# Mutating a nanobody against a bacterial FHA domain-containing protein

The target is an FHA domain-containing protein from bacteria: MRGRLIVQATQAVLPLPVGRSEVFIGREDPVSNVFPDIDLTDHGGDEGGVSRRHARIFVQGGQLYLEDLNSTNFTYVNQQKLTPGQPHPLSNGDEIRFGRVKLTFSM

The starting nanobody, numbered sequentially along its chain: QVQLVESGGGLVQAGGSLRLSCAASGFTIRGRDSYWYRQAPGKEREWVAAIVGRGGITEYADSVKGRFTISRDNAKNTVYLQMNSLKPEDTAVYYCYVPSRSSYWGQGTQVTVSA

Here is the predicted structure of the unmutated complex.
Amino acid sequence: MRGRLIVQATQAVLPLPVGRSEVFIGREDPVSNVFPDIDLTDHGGDEGGVSRRHARIFVQGGQLYLEDLNSTNFTYVNQQKLTPGQPHPLSNGDEIRFGRVKLTFSM
Amino acid sequence: QVQLVESGGGLVQAGGSLRLSCAASGFTIRGRDSYWYRQAPGKEREWVAAIVGRGGITEYADSVKGRFTISRDNAKNTVYLQMNSLKPEDTAVYYCYVPSRSSYWGQGTQVTVSA
């Protein structure tokens, strides 16, 4: 999979790991041994209510999908709240919000 | 307690090279996302380069790809930006950014590229 998340507040770039079919998004918790592939801890994730295991991005049939993993403060795409466990297709330019952290998906 | 200090800017002719340094104190940069931004007069600050995670995945703005290289030296607690084939359009104040709860930016270092 290829692409990046761009933190809207800072324009900080978080590239998706190349060669992966699935990546996990959340905030780090070393006590619970949780280390997400996309770590939002220092990008407002702690203050913004991002869960340790908040969401995942995966590839299926050549399409990227975003899935909320039963987060406490939800996942939104283009202001639409995602149903937990139900994959949502991602497109270039989508606005994503994990809790209160806003990002743009860019291919 | 957290401080980022950029250095290495200056005046250079088009086609030349500069190496910028961002020395961090008050925390360790190992494994941390680190970024370079720049701001030209009358323009908004724009992202230039990123080095992300412990694996050091790098990304660049299209305008600098192939000319600029970001790197991290954990032993010196320093992030670098090697700038080659400089153009007058690269003239800007360059800022280092390392995200944290306090989110400090450096004071910037001026790069001026003359024709």

Every structure and binding effect described here is a computed prediction, and none has been measured.

Mutant 1. Changing tyrosine 35 to serine in the nanobody's CDR1 sharply decreases predicted affinity relative to the starting design, our initial reference. Tyr35 lies against the target's Ala12, Val13 and His43 and hydrogen-bonds to the Val13 backbone. Serine keeps a hydroxyl but probably cannot reach as far, and no reliable model of the complex emerges.

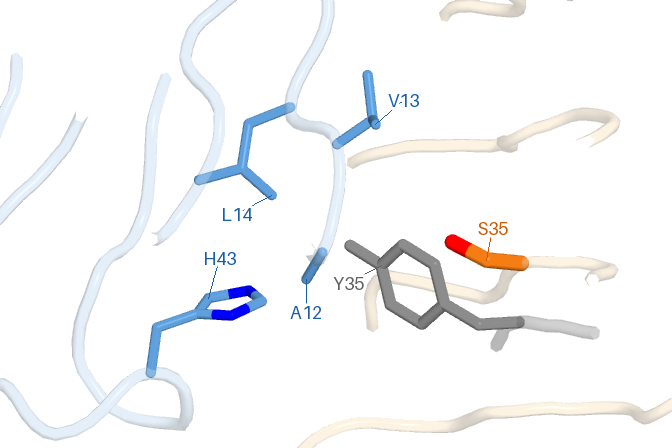
Tyrosine 35 (gray) to serine (orange), with target residues Ala12, Val13, Leu14 and His43 in blue. Throughout, dashed lines are the polar contacts of just the one model drawn; some don't hold up in repeat predictions, and the text doesn't count them.

Mutant 2. With tyrosine 35 to asparagine, predicted affinity again falls far below the reference. An amide can form hydrogen bonds but offers no broad ring to cover the target's Ala12 and Val13. The binding mode becomes uncertain.

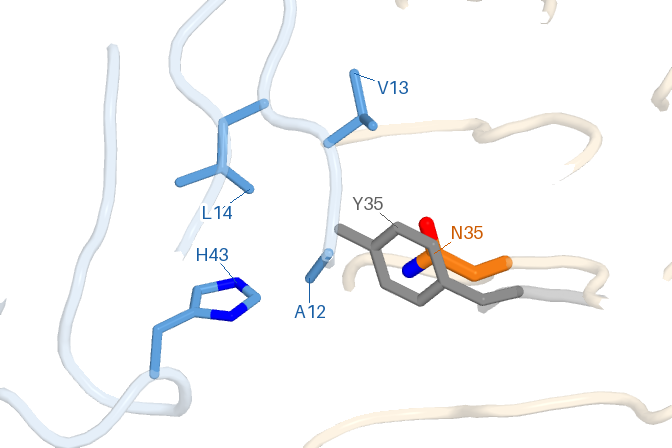
Tyrosine 35 to asparagine, with target Ala12, Val13, Leu14 and His43.

Mutant 3. Proline 99 to valine, in CDR3, comes out behind in the prediction. Valine rests on the target's Asp42 and His43 just as proline does, and framework Trp47 gains contact with target Arg4. However, the nanobody's Arg32 loses its salt bridge to Asp42, and Tyr35 leaves His43. Proline's rigid ring may help keep these neighboring contacts aligned.

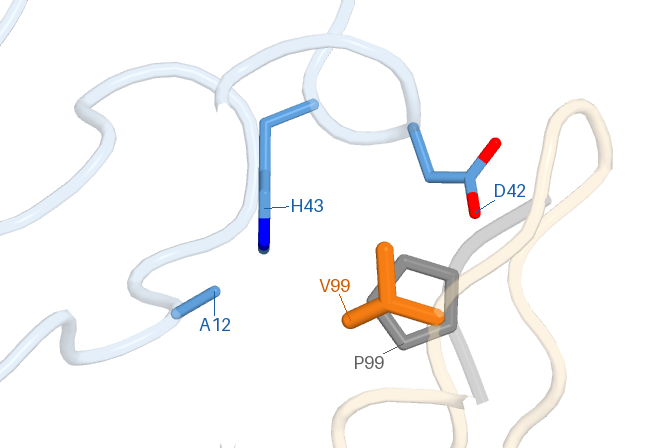
Proline 99 to valine, with target Ala12, Asp42 and His43.

Mutant 4. Arginine 32 to aspartate, in CDR1, is expected to reduce affinity greatly. The mutation replaces the positive partner of the target's Asp42 with another negative charge. Repulsion where there was a salt bridge plausibly explains why the nanobody can no longer be placed with confidence.

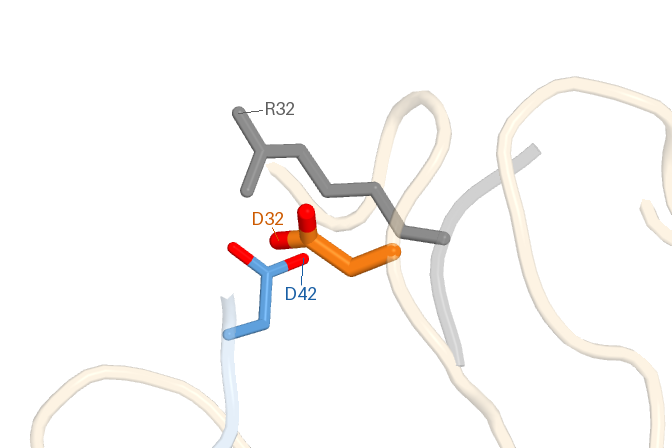
Arginine 32 to aspartate, with target Asp42.

Mutant 5. Predicted affinity drops steeply on changing tyrosine 35 to tryptophan, and the model of the complex is unreliable. Aromatic character alone is apparently insufficient. The larger indole lacks tyrosine's hydroxyl and may fit poorly between the target's Val13 and His43.

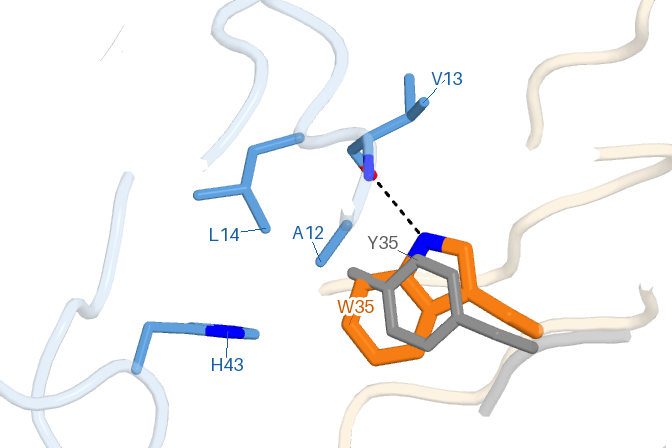
Tyrosine 35 to tryptophan, with target Ala12, Val13, Leu14 and His43.

Mutant 6. Tyrosine 35 to lysine comes out far behind in the prediction. Lysine has length, but it puts a flexible, charged chain where a flat ring meets the target's nonpolar Ala12 and Val13. No dependable binding mode is found.

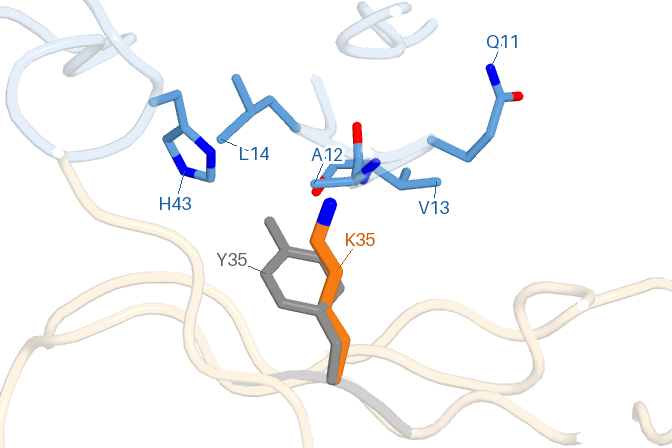
Tyrosine 35 to lysine, overlaid on the reference pose, with target Gln11, Ala12, Val13, Leu14 and His43.

Mutant 7. Changing arginine 101 to isoleucine in CDR3 brings a large decrease in predicted affinity. Arg101 forms a salt bridge with the target's Asp46. A branched hydrocarbon cannot supply that pairing and probably suits the acidic surroundings badly, although the mutant's placement is too uncertain to inspect.

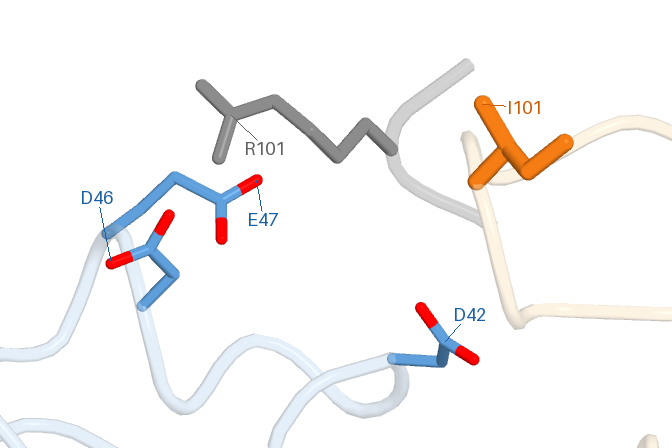
Arginine 101 to isoleucine, overlaid on the reference pose, with target Asp42, Asp46 and Glu47.

Mutant 8. Glutamate 59 to leucine, in CDR2, is expected to reduce affinity severely. Glu59 does two jobs, pairing with the target's Arg4 and lying against its Pro15. Leucine could in principle do only the second, so the missing charge is a likely reason that no convincing complex is obtained.

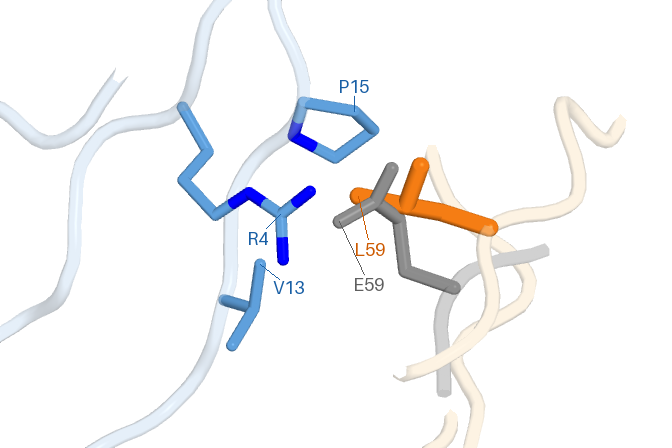
Glutamate 59 to leucine, with target Arg4, Val13 and Pro15.

Mutant 9. For tyrosine 35 to glutamine, predicted affinity falls sharply. Glutamine reaches farther than asparagine, yet its binding mode is also unresolved. A longer polar chain seems no substitute for a ring against the target's Ala12, Val13 and His43.

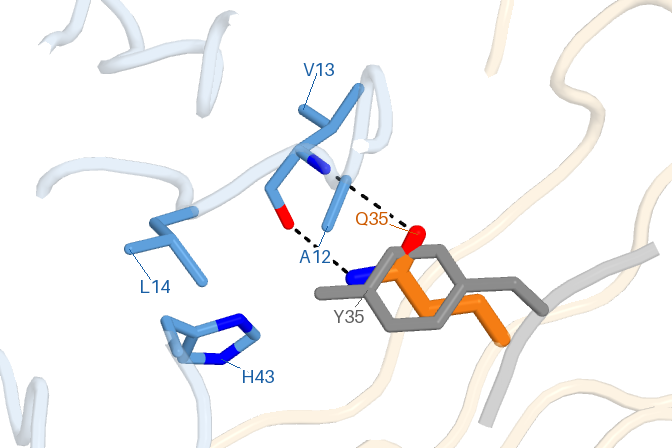
Tyrosine 35 to glutamine, with target Ala12, Val13, Leu14 and His43.

Mutant 10. Arginine 101 to tyrosine leaves the design far behind in the prediction, without a trustworthy placement. Tyrosine is large and can donate a hydrogen bond, but it is neutral. As with isoleucine, the loss of a positive charge near the target's Asp46 probably contributes.

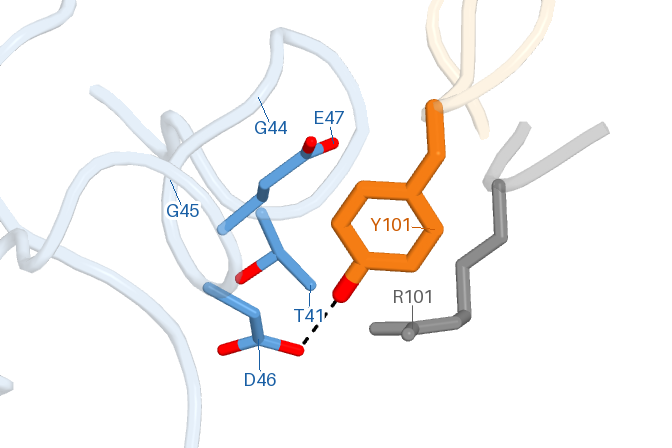
Arginine 101 to tyrosine, with target Thr41, Gly44, Gly45, Asp46 and Glu47.

Mutant 11. Predicted affinity decreases greatly with proline 99 to tyrosine. The mutation frees the loop backbone and adds bulk where compact proline meets the target's Asp42 and His43. Crowding could explain why it fares worse than valine, but the model is too uncertain to tell.

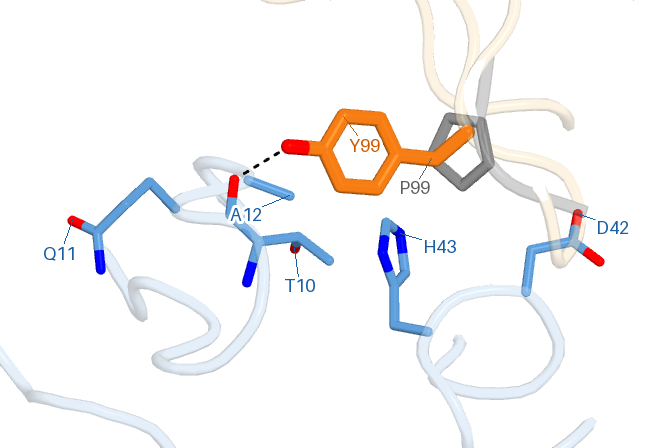
Proline 99 to tyrosine, with target Thr10, Gln11, Ala12, Asp42 and His43.

Mutant 12. Arginine 32 to serine is expected to reduce affinity. Serine makes no lasting contact, so the salt bridge to the target's Asp42 disappears, and Pro99 also loses touch with that residue. Elsewhere, the nanobody's Glu59 gains packing against target Arg4, while its Lys65 comes close to that like charge. The penalty is milder than with aspartate, suggesting that removing the charge costs less than reversing it.

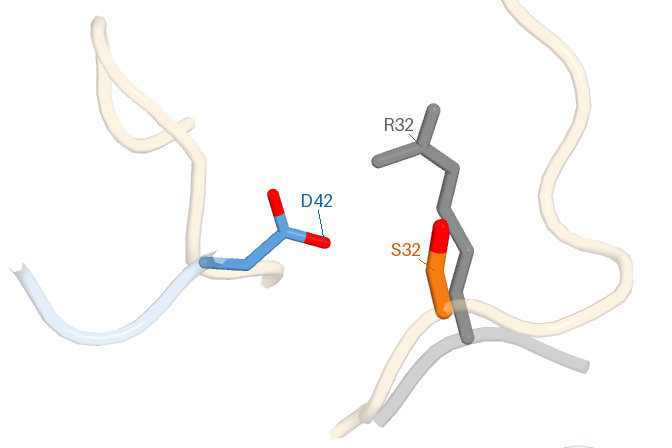
Arginine 32 to serine, with target Asp42.

Mutant 13. With valine 52 to histidine, in CDR2, predicted affinity falls steeply. Val52 makes a compact, nonpolar contact with the target's Pro15. A bigger, more polar imidazole presumably fits there poorly, and no well-defined complex results.

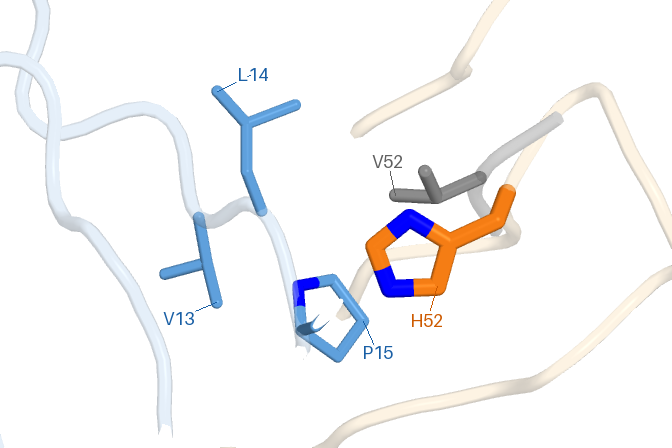
Valine 52 to histidine, overlaid on the reference pose, with target Val13, Leu14 and Pro15.

Mutant 14. Glycine 55 to threonine, in CDR2, comes out ahead in the prediction. Neither residue touches the target consistently, so contacts do not explain the gain. Threonine may restrict a flexible loop, but that is conjecture. This mutant becomes the reference.

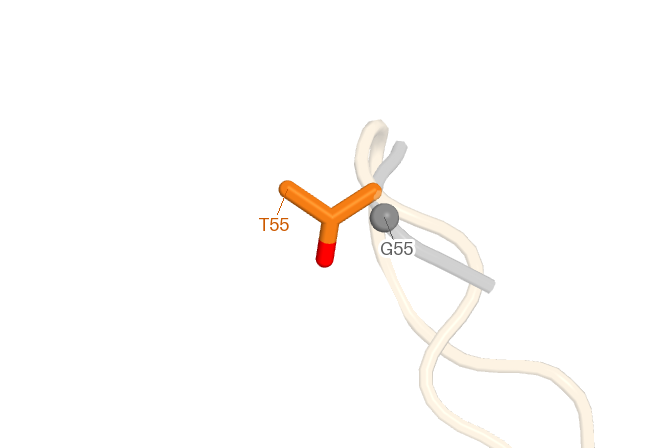
Glycine 55 to threonine, with no target residue near enough to draw.

Mutant 15. Changing serine 103 to aspartate in CDR3 decreases predicted affinity relative to the new reference. Position 103 has no stable contact before or after, although framework Tyr37 loses its packing against the target's Gln11. The cause is unclear, but extra negative charge may be unwelcome on a loop facing acidic target residues.

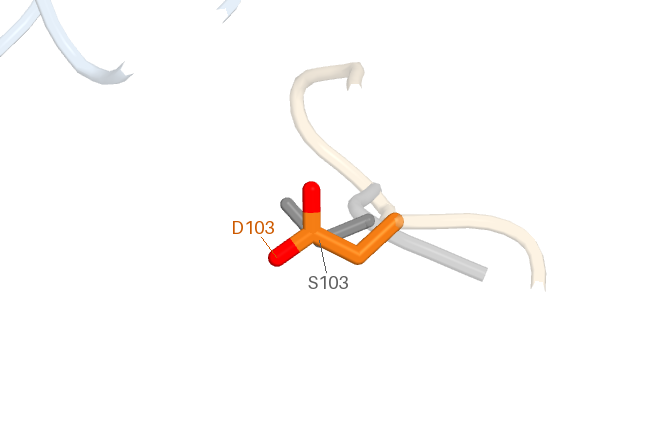
Serine 103 to aspartate, with no target residue within drawing range.

Mutant 16. Arginine 101 to asparagine comes out behind in the prediction. In the current reference, Arg101 only grazes the target's Glu47, and asparagine makes no persistent contact. The nanobody's Arg54 gains contact with target Phe35, which does not compensate. All three neutral replacements at position 101 lose ground, suggesting that its charge helps even without a fixed salt bridge.

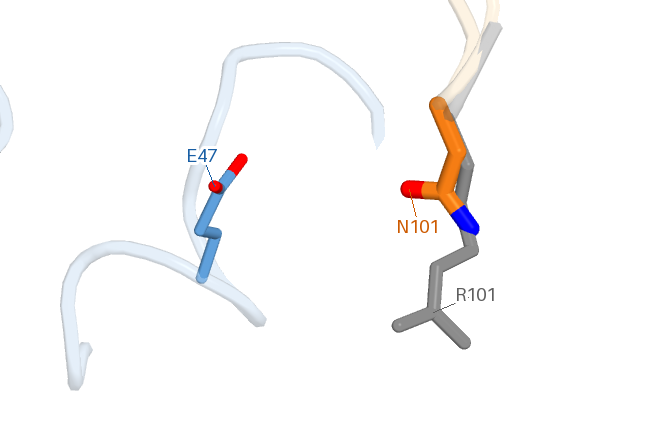
Arginine 101 to asparagine, with target Glu47.

Mutant 17. Tyrosine 35 to histidine is expected to reduce affinity substantially, and the binding mode is again uncertain. Histidine keeps a ring, but a smaller and more polar one. It probably cannot both cover the target's Ala12, Val13 and His43 and reach the Val13 backbone.

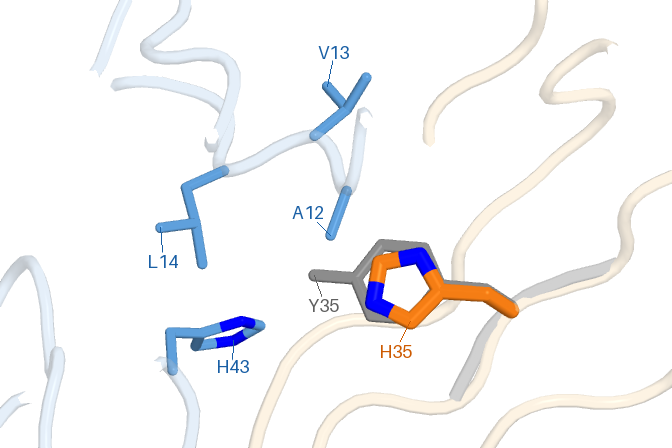
Tyrosine 35 to histidine, overlaid on the reference pose, with target Ala12, Val13, Leu14 and His43.

Mutant 18. With isoleucine 57 to alanine, in CDR2, predicted affinity rises sharply. Isoleucine touches the target's Pro15, whereas the smaller alanine meets both Pro15 and Pro17. The nanobody's Val52 now reaches target Leu14, and Arg54 lies against target Phe35 and Asp37. In exchange, framework Tyr37 gives up its contact with Gln11 and its hydrogen bonds to the backbone of target Thr10 and Ala12. Removing bulk appears to let CDR2 settle closer. The mutation is kept.

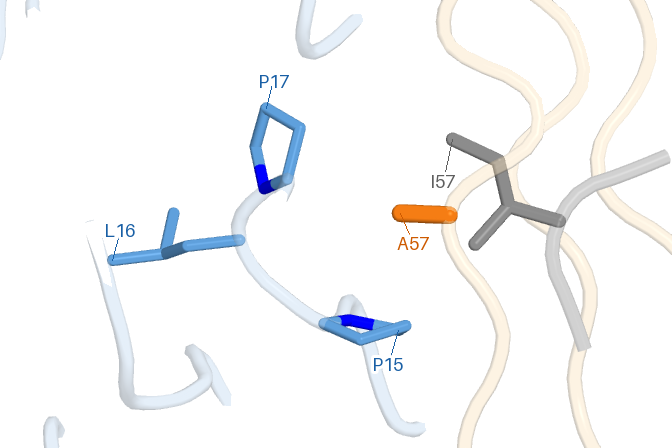
Isoleucine 57 to alanine, with target Pro15, Leu16 and Pro17.

The best design overall combines glycine 55 to threonine with isoleucine 57 to alanine, and comes out far ahead of the start in the prediction: QVQLVESGGGLVQAGGSLRLSCAASGFTIRGRDSYWYRQAPGKEREWVAAIVGRTGATEYADSVKGRFTISRDNAKNTVYLQMNSLKPEDTAVYYCYVPSRSSYWGQGTQVTVSA

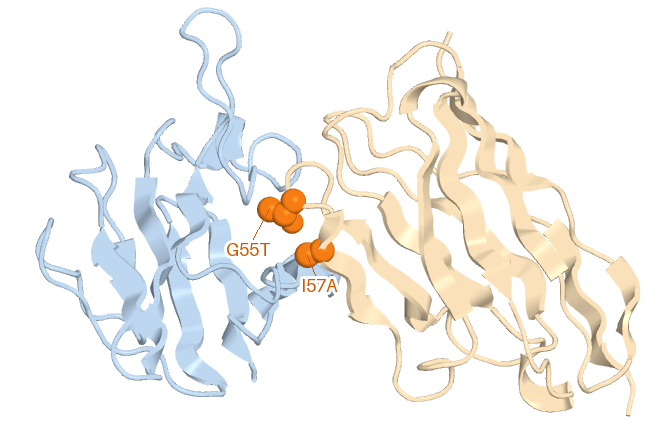
The whole final complex, with the target pale blue, the nanobody pale orange and the side chains that differ from the start as orange spheres.

In this confidently modelled complex, the predictions favor close packing along the target's Ala12 to Pro17 stretch, with complementary charges around it. Nanobody position 35 needs tyrosine, which covers Ala12, Val13 and His43 and bonds to the Val13 backbone; every replacement tried does far worse. Beside it, Trp47 rests on Val13, while Asp33 touches Leu14 and hydrogen-bonds to His43. Compact side chains suit the target's Pro15 and Pro17: valine at 52, alanine at 57, and threonine at 55, which now contacts Pro17 and Asp37. Proline is preferred at 99, against Asp42 and His43.

Among the charges, the predictions favor nanobody Arg32 opposite target Asp42, Arg101 opposite Asp46, and Glu59 opposite Arg4. Arg54 adds a salt bridge to target Glu28, though no mutant tests it directly. The changes to avoid are neutralizing or reversing the tested charges, adding an acid at 103, and placing bulky side chains at 52, 57 or 99.